Interviewer: What chemical problem does this site pose?

Designer: The target, coenzyme PQQ synthesis protein D (PqqD) from Synechococcales, presents strands where greasy and aromatic side chains lie among polar and acidic ones. A binder must cover the greasy parts without leaving buried polar groups unpaired. Every structure and binding outcome here is computed, not measured.

Interviewer: The target sequence is: MSFQRLMTSSTKRFKQHHHAVCTELDGEVALFQSKTCDYLVLNETGSAIWKVLKAQPTLPEICKHLQDEYEVAPDECKLSVEAWLEAALEKNVIVVVDD

The starting nanobody is: EVQLVESGGGLVQAGDSLRLSCTASGRTSSIFLAAWFRQAPGKEREFVSVISWYGGATDYADSVRGRFSISADSAKNTVYLQMNSLKPEDTAVYYCAVVPRSSDGVLILGSNDMHWGQGTQVTVSS

Modelled complex:
Amino acid sequence: MSFQRLMTSSTKRFKQHHHAVCTELDGEVALFQSKTCDYLVLNETGSAIWKVLKAQPTLPEICKHLQDEYEVAPDECKLSVEAWLEAALEKNVIVVVDD
Amino acid sequence: EVQLVESGGGLVQAGDSLRLSCTASGRTSSIFLAAWFRQAPGKEREFVSVISWYGGATDYADSVRGRFSISADSAKNTVYLQMNSLKPEDTAVYYCAVVPRSSDGVLILGSNDMHWGQGTQVTVSS
């Protein structure tokens, strides 16, 4: 499924990949995918998204959480979350939840 | 910048154990993750193990799971790889690598941000 199709389907849920080894200090997160050796070093907003993934949210649910915690416009939030999800899927640190 | 020095390699027999060390110096406060990789003659470098520098979470390649153990001693800025039940196919140059912390406010992607040591040779004879 292409990323753009995934983004137009607001019912898809995302979860952390179990082989994405996580480290956190002072709100900063780094992820290392031990099967592909890809990694992400996350900023504050990306770390917040990562933590929300424990609830296996949809894209709208991620955006609502960020708007509740941060002063961010809805269109800026959506663009940032989409970019984050695309990068995280490409690096195999998250997966789409199977039904 | 961070410098990494691996040590503890050598020639051993199949079934033996060996402990590798990787000591970090310089800007060690910028380290988030440490990993071991290896490269056998004529093969590409492959992942062996990873540890979270601050949280202790680990993972292993399937080929070494249950035989190798990664650990860290933050007081000594050192990461270890305990290699048990060694096999001839474990023969390789073993490299230590680290993933640094981000200091900016944007998403950062890239495998070229890892810092690598010089490697230490492990040879396992049958």

Numbering runs sequentially along each chain, not by an antibody scheme, and the parent is the best design so far. I'm worried F32L+D104S+V106H might wreck binding. Should I be?

Designer: No, it is predicted to enhance it, and this mutant becomes the parent. In CDR1, leucine keeps phenylalanine's contacts with target T23, L25 and A30, drops E28, and adds a backbone hydrogen bond to T23. In CDR3, position 104 stays free and H106 grazes target V41. No single mutation can take the credit.

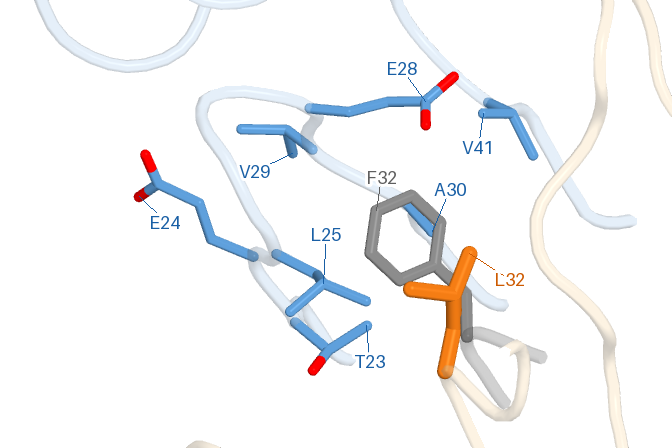
F32L near target T23, L25 and A30, with the old side chain gray, the new one orange and target residues blue. The close-ups each come from a single predicted structure, whose polar contacts are dashed; the text counts only contacts that most of the models share.

Interviewer: Judge G110N: does binding drop?

Designer: No, predicted binding holds steady, so the parent stays. Glycine and asparagine alike only brush target Y39 from this CDR3 position.

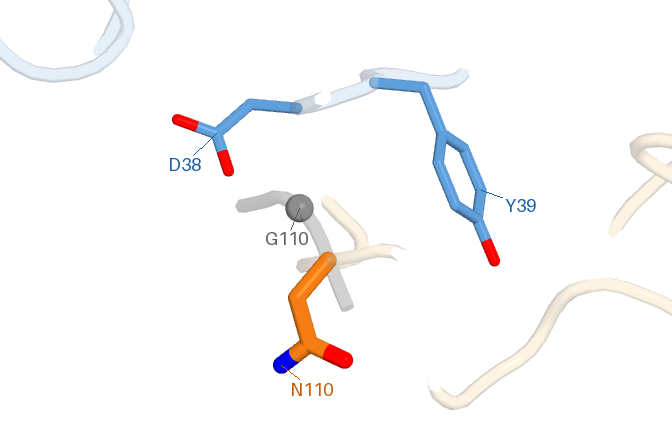
G110N beside target D38 and Y39, with the old binder laid onto the new pose.

Interviewer: Is S29A+G55K+G110S a weaker or stronger partner?

Designer: Far weaker, the prediction says. The original residues, one in each CDR, lightly touch target L25, T23 and Y39, respectively. The mutant cannot be placed reliably on the target, so contacts offer no explanation.

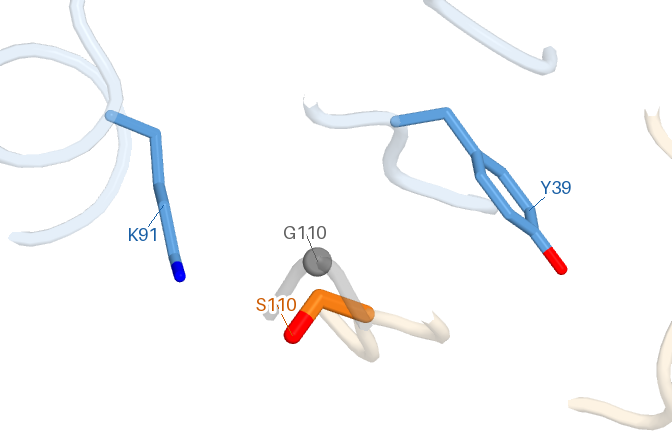
G110S with target Y39 and K91.

Interviewer: Tell me if S102F+L109P compromises binding.

Designer: It doesn't; modelled binding strengthens, and both CDR3 mutations carry forward. Yet position 102 leaves target V41, position 109 leaves target K91, and binder L107 comes off target L40. The contacts don't explain the gain, though proline may favor a useful loop shape.

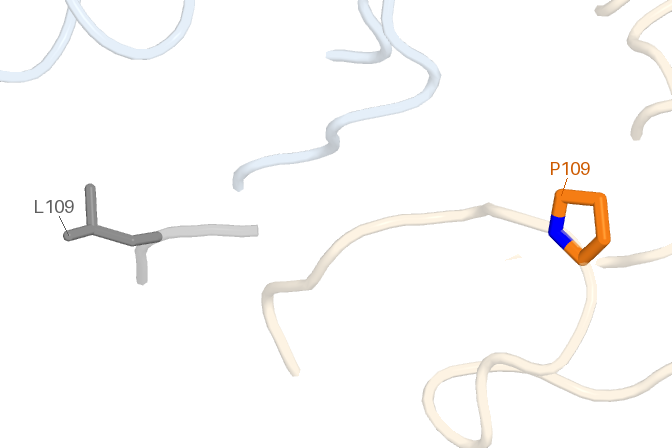
L109P, with the old binder laid onto the new pose and no target residue close enough to draw.

Interviewer: Claim: L33F binds better than the parent. Agree or disagree?

Designer: Agree, it is predicted to bind better, and it becomes the parent. Leucine at this CDR1 position rests on target T23 and F32; phenylalanine also reaches V21, A30 and L31. The broad ring probably fills this largely nonpolar patch more completely. Binder L32 and S52 lose hydrogen bonds to target T23, while the binder's Y54 backbone gains one and its V99 meets target F32.

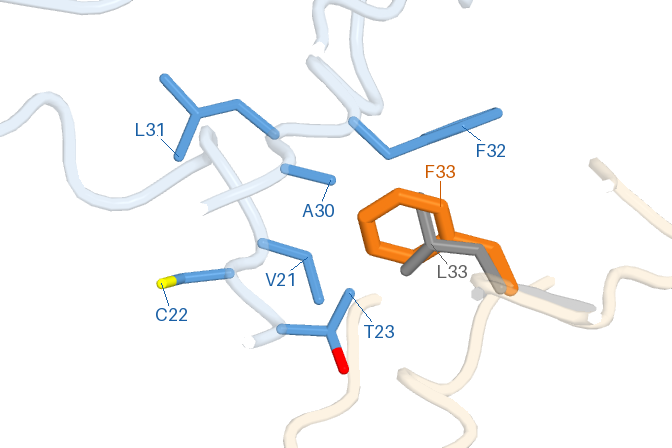
L33F among target V21, T23, A30, L31 and F32.

Interviewer: Does L107Y+I108R hurt binding?

Designer: No, computed binding is essentially unchanged, and the parent stays. In CDR3, tyrosine lies against target Y39 as leucine does, and neither residue at 108 makes a lasting contact.

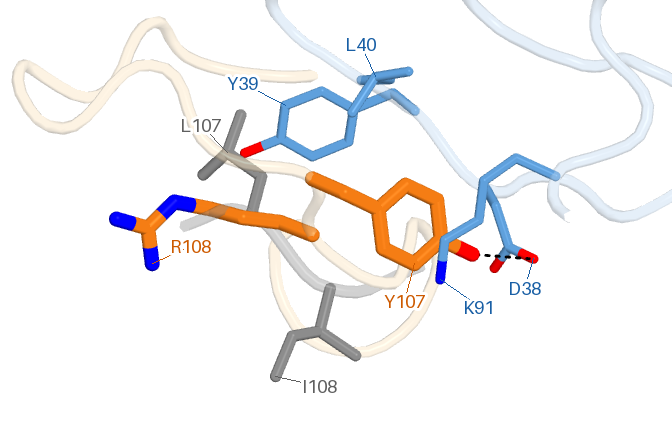
L107Y+I108R near target D38, Y39 and L40, with the old binder overlaid.

Interviewer: Should I worry that T58L+V99F might wreck binding?

Designer: Yes, it is predicted to worsen greatly. CDR2 position 58 goes from grazing target V21 to resting on it, and CDR3 position 99 keeps target F32 and Y39. Despite some gains nearby, binder F47, V50 and A52's predecessor, S52, lose packing on target C37, V21 and T23, respectively. The added bulk may disturb how these neighbors sit.

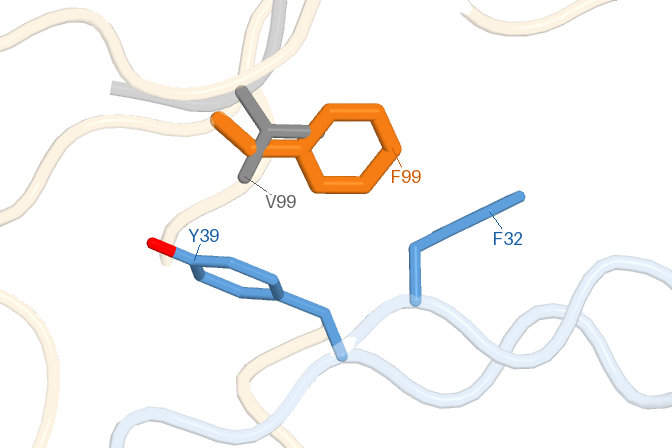
V99F against target F32 and Y39.

Interviewer: Judge F33W+M114I: does binding drop?

Designer: Yes, predicted binding drops. Tryptophan trades packing on target V21 for a hydrogen bond to its backbone and reaches target Y39. Meanwhile, CDR3 position 114 loses Y39, and binder F47 leaves target F32. Either an oversized ring or the missing methionine could be responsible.

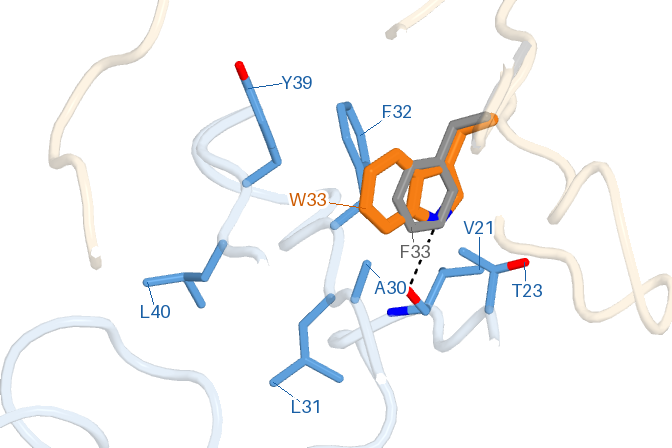
F33W among target V21, T23, F32 and Y39.

Interviewer: Is F33M+G105V a weaker or stronger partner?

Designer: Weaker, it appears from the prediction. Methionine picks up target C22 but loses V21 and A30, and binder V99 loses target F32. CDR3 position 105 has no steady contact either way. A flexible chain may cover this patch less well than a flat ring.

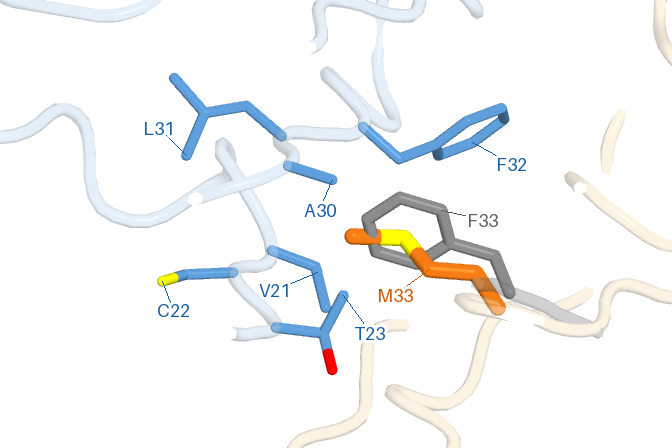
F33M with target V21, C22, A30 and F32.

Interviewer: Tell me if A57L+G110W compromises binding.

Designer: Yes, modelled binding is compromised. CDR2 position 57 still only skims target V21 and C22, while position 110 goes from free to brushing target D38 and Y39. The mutant seems to add greasy surface without burying much of it.

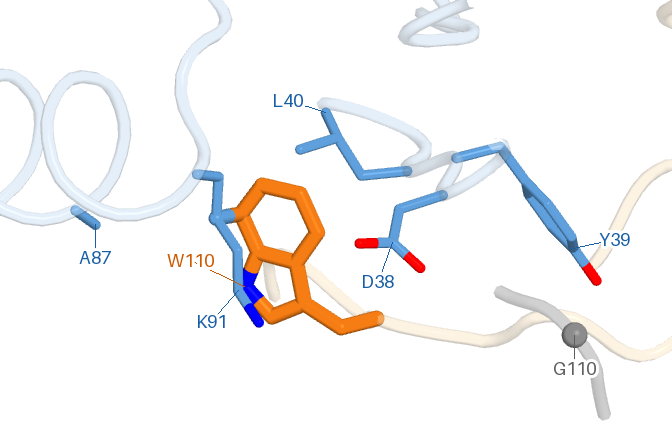
G110W near target D38 and Y39, with the old binder overlaid.

Interviewer: Claim: A57W+G105Y beats the parent. Agree or disagree?

Designer: Disagree; it is predicted to bind worse. Even tryptophan at 57 merely grazes target V21 and C22, as alanine does. Position 105, previously free, makes only glancing contact with target E28, V41 and N43. Neither ring appears to find a pocket.

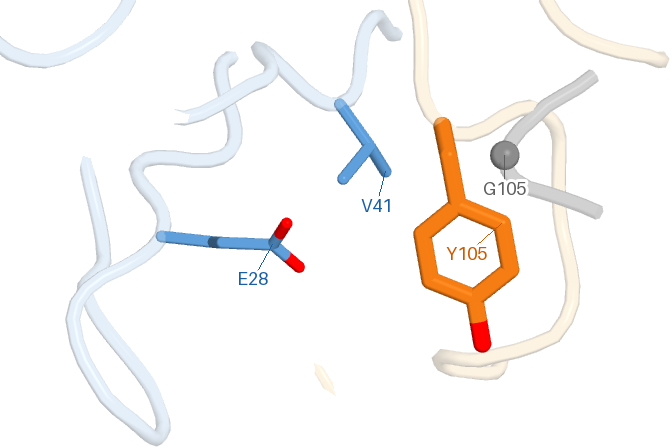
G105Y with target E28 and V41.

Interviewer: Does Y54E+D59S+L107I hurt binding?

Designer: Yes, it hurts predicted binding badly. In CDR2, position 54 loses its packing on target L25 and its backbone hydrogen bond to T23, perhaps because glutamate suits this acidic neighborhood poorly. Serine at 59 keeps a hydrogen bond to target S34 but loses H19. Position 107 moves from target Y39 to L42, so the cause could be shared.

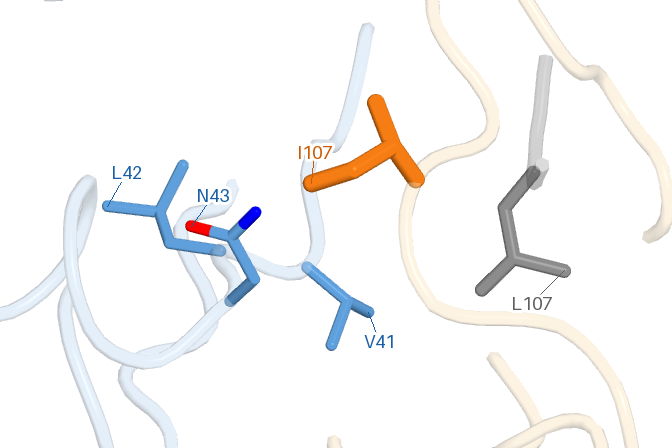
L107I near target V41, L42 and N43, with the old binder overlaid.

Interviewer: I'm worried L32G+S52A might wreck binding. Should I be?

Designer: No, it is expected to enhance it, and this mutant becomes the parent. Glycine gives up leucine's packing on target T23 and L25. In CDR2, alanine stays against target T23 but loses serine's hydrogen bond to the C22 backbone. Binder F33 gains target C22, and binder P100 gains target Y39. In the framework, F47 leaves target F32 and C37, and D62 loses its salt bridge to target K35. Smaller residues may let the loops settle closer.

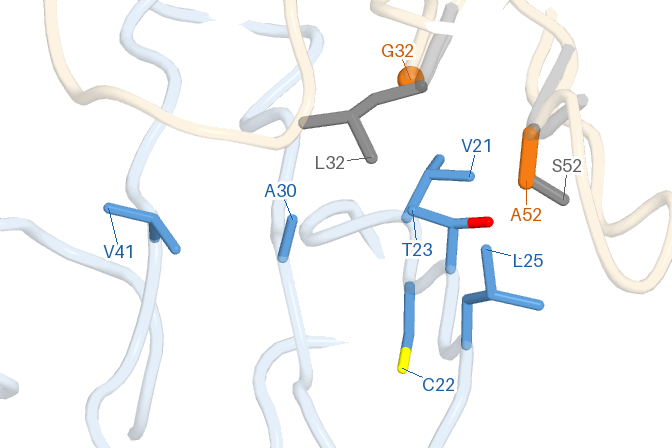
L32G+S52A near target C22, T23 and L25.

Interviewer: Judge F33Y+S103D: does binding drop?

Designer: Yes, computed binding drops sharply, and the pose shifts. Tyrosine hydrogen-bonds to the target backbone at V21, A30 and F32 but loses packing on C22, A30 and L31. CDR3 position 103 loses its light touch on target Y39 through V41, and binder S104 lets go of L40 and V41. Accommodating the hydroxyl or the new charge may displace the binder.

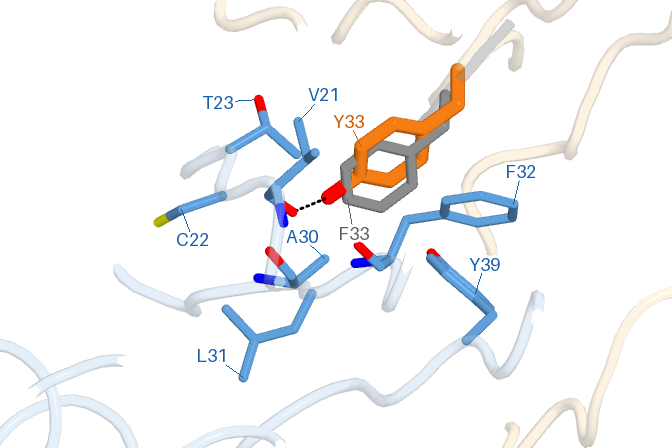
F33Y among target V21, A30, F32 and Y39.

Interviewer: Is F33S+S104G a weaker or stronger partner?

Designer: Much weaker, by prediction. Serine at 33 only brushes target T23, leaving the ring's other contacts unmade. Glycine at 104 loses target L40 and the hydrogen bond to V41's backbone. The binder shifts, and its G105 and H106 lose hydrogen bonds too. Both CDR1 and CDR3 seem to lose their footing.

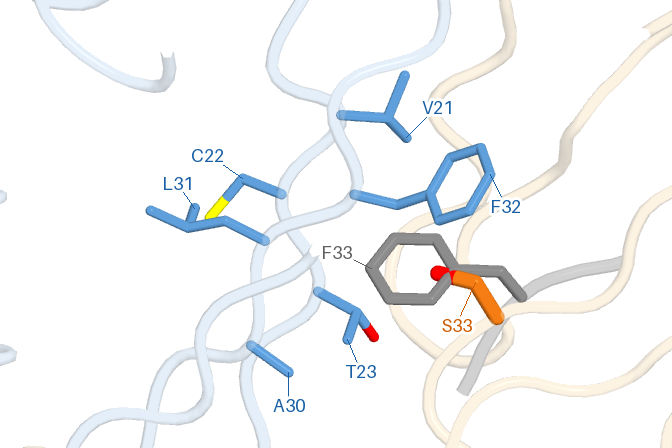
F33S with target V21, T23, A30 and F32.

Interviewer: Tell me if V99I+R101Y compromises binding.

Designer: Yes, predicted binding suffers. Isoleucine keeps target F32 and Y39. Arginine at CDR3 position 101 rests only on target L25, whereas tyrosine adds T23, E24, A30 and hydrogen bonds. However, binder P100 loses target Y39, and binder S104 loses target L40 and V41. The local gain may come at the expense of the rest of the loop.

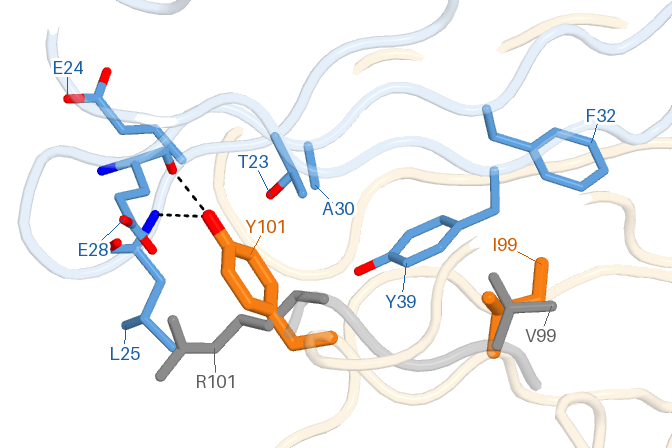
V99I+R101Y among target T23, L25, F32 and Y39.

Interviewer: Claim: A52N+S104D+L107I beats the parent. Agree or disagree?

Designer: Disagree; it is modelled to bind far worse, in a shifted pose. Asparagine adds hydrogen bonds to target C22 and T23, but position 104 loses target L40 and V41. Position 107 loses target F32 and its backbone pairing with C37, and binder G105 unpairs from target Y39. The charge or isoleucine's branching may unseat CDR3.

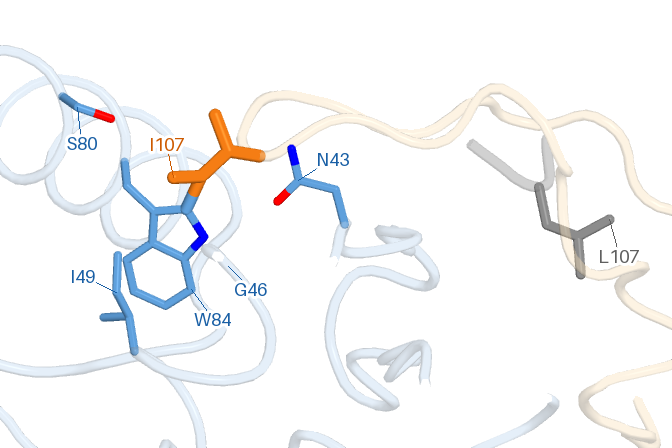
L107I near target N43, I49 and W84, with the old binder overlaid.

Interviewer: Does Y54H+G105D hurt binding?

Designer: Yes, it severely hurts predicted binding. Histidine keeps the backbone hydrogen bond to target T23 but loses L25. Aspartate loses glycine's backbone pairing with target Y39 and only grazes N43, and the pose moves. That stretch of CDR3 may have little room for a charged side chain.

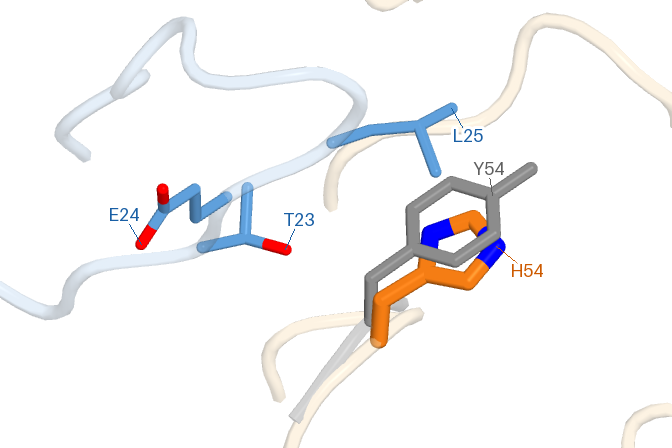
Y54H beside target T23, E24 and L25.

Interviewer: Which design comes out best overall?

Designer: The one carrying F32G+L33F+S52A+S102F+D104S+V106H+L109P relative to the start. It is predicted to bind far better than the starting nanobody, with a confidently modelled interface.

Its sequence is: EVQLVESGGGLVQAGDSLRLSCTASGRTSSIGFAAWFRQAPGKEREFVSVIAWYGGATDYADSVRGRFSISADSAKNTVYLQMNSLKPEDTAVYYCAVVPRFSSGHLIPGSNDMHWGQGTQVTVSS

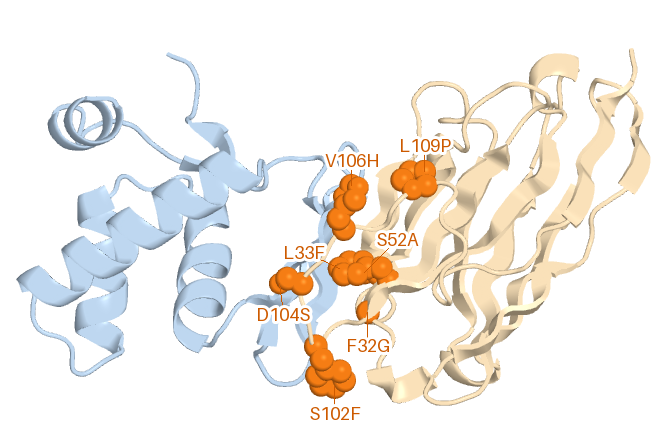
The whole final complex, with the target pale blue, the binder pale orange and side chains that differ from the start as orange spheres.

Interviewer: So what does this target want from a binder?

Designer: The predictions favor phenylalanine at binder position 33, spanning target V21 through T23 and A30 through F32. It is the only improvement isolated by a single mutation. Mutants with tryptophan, methionine, tyrosine or serine there all fare worse, though each carries a second mutation. Nearby, glycine at 32 and alanine at 52 are favored as a pair.

In CDR2, the favored design has nonpolar V50 on target V21 and F32, aromatic Y54 on target L25, and D59 hydrogen-bonding to target H19 and S34.

In CDR3, compact nonpolar V99 and P100 cover target Y39. Small S104 and G105 hydrogen-bond to the target backbone at V41 and Y39, and H106 bonds to target T36 and D38. Binder L107 rests on target F32 while pairing with the backbone of C37.

The predictions argue against added bulk at binder positions 57, 58 and 99, and against acidic residues at 54 or 103 through 105, although that evidence comes from combined mutations. They also discourage chasing extra hydrogen bonds, or restoring the framework salt bridge, if the price is CDR3's hold on the target strand.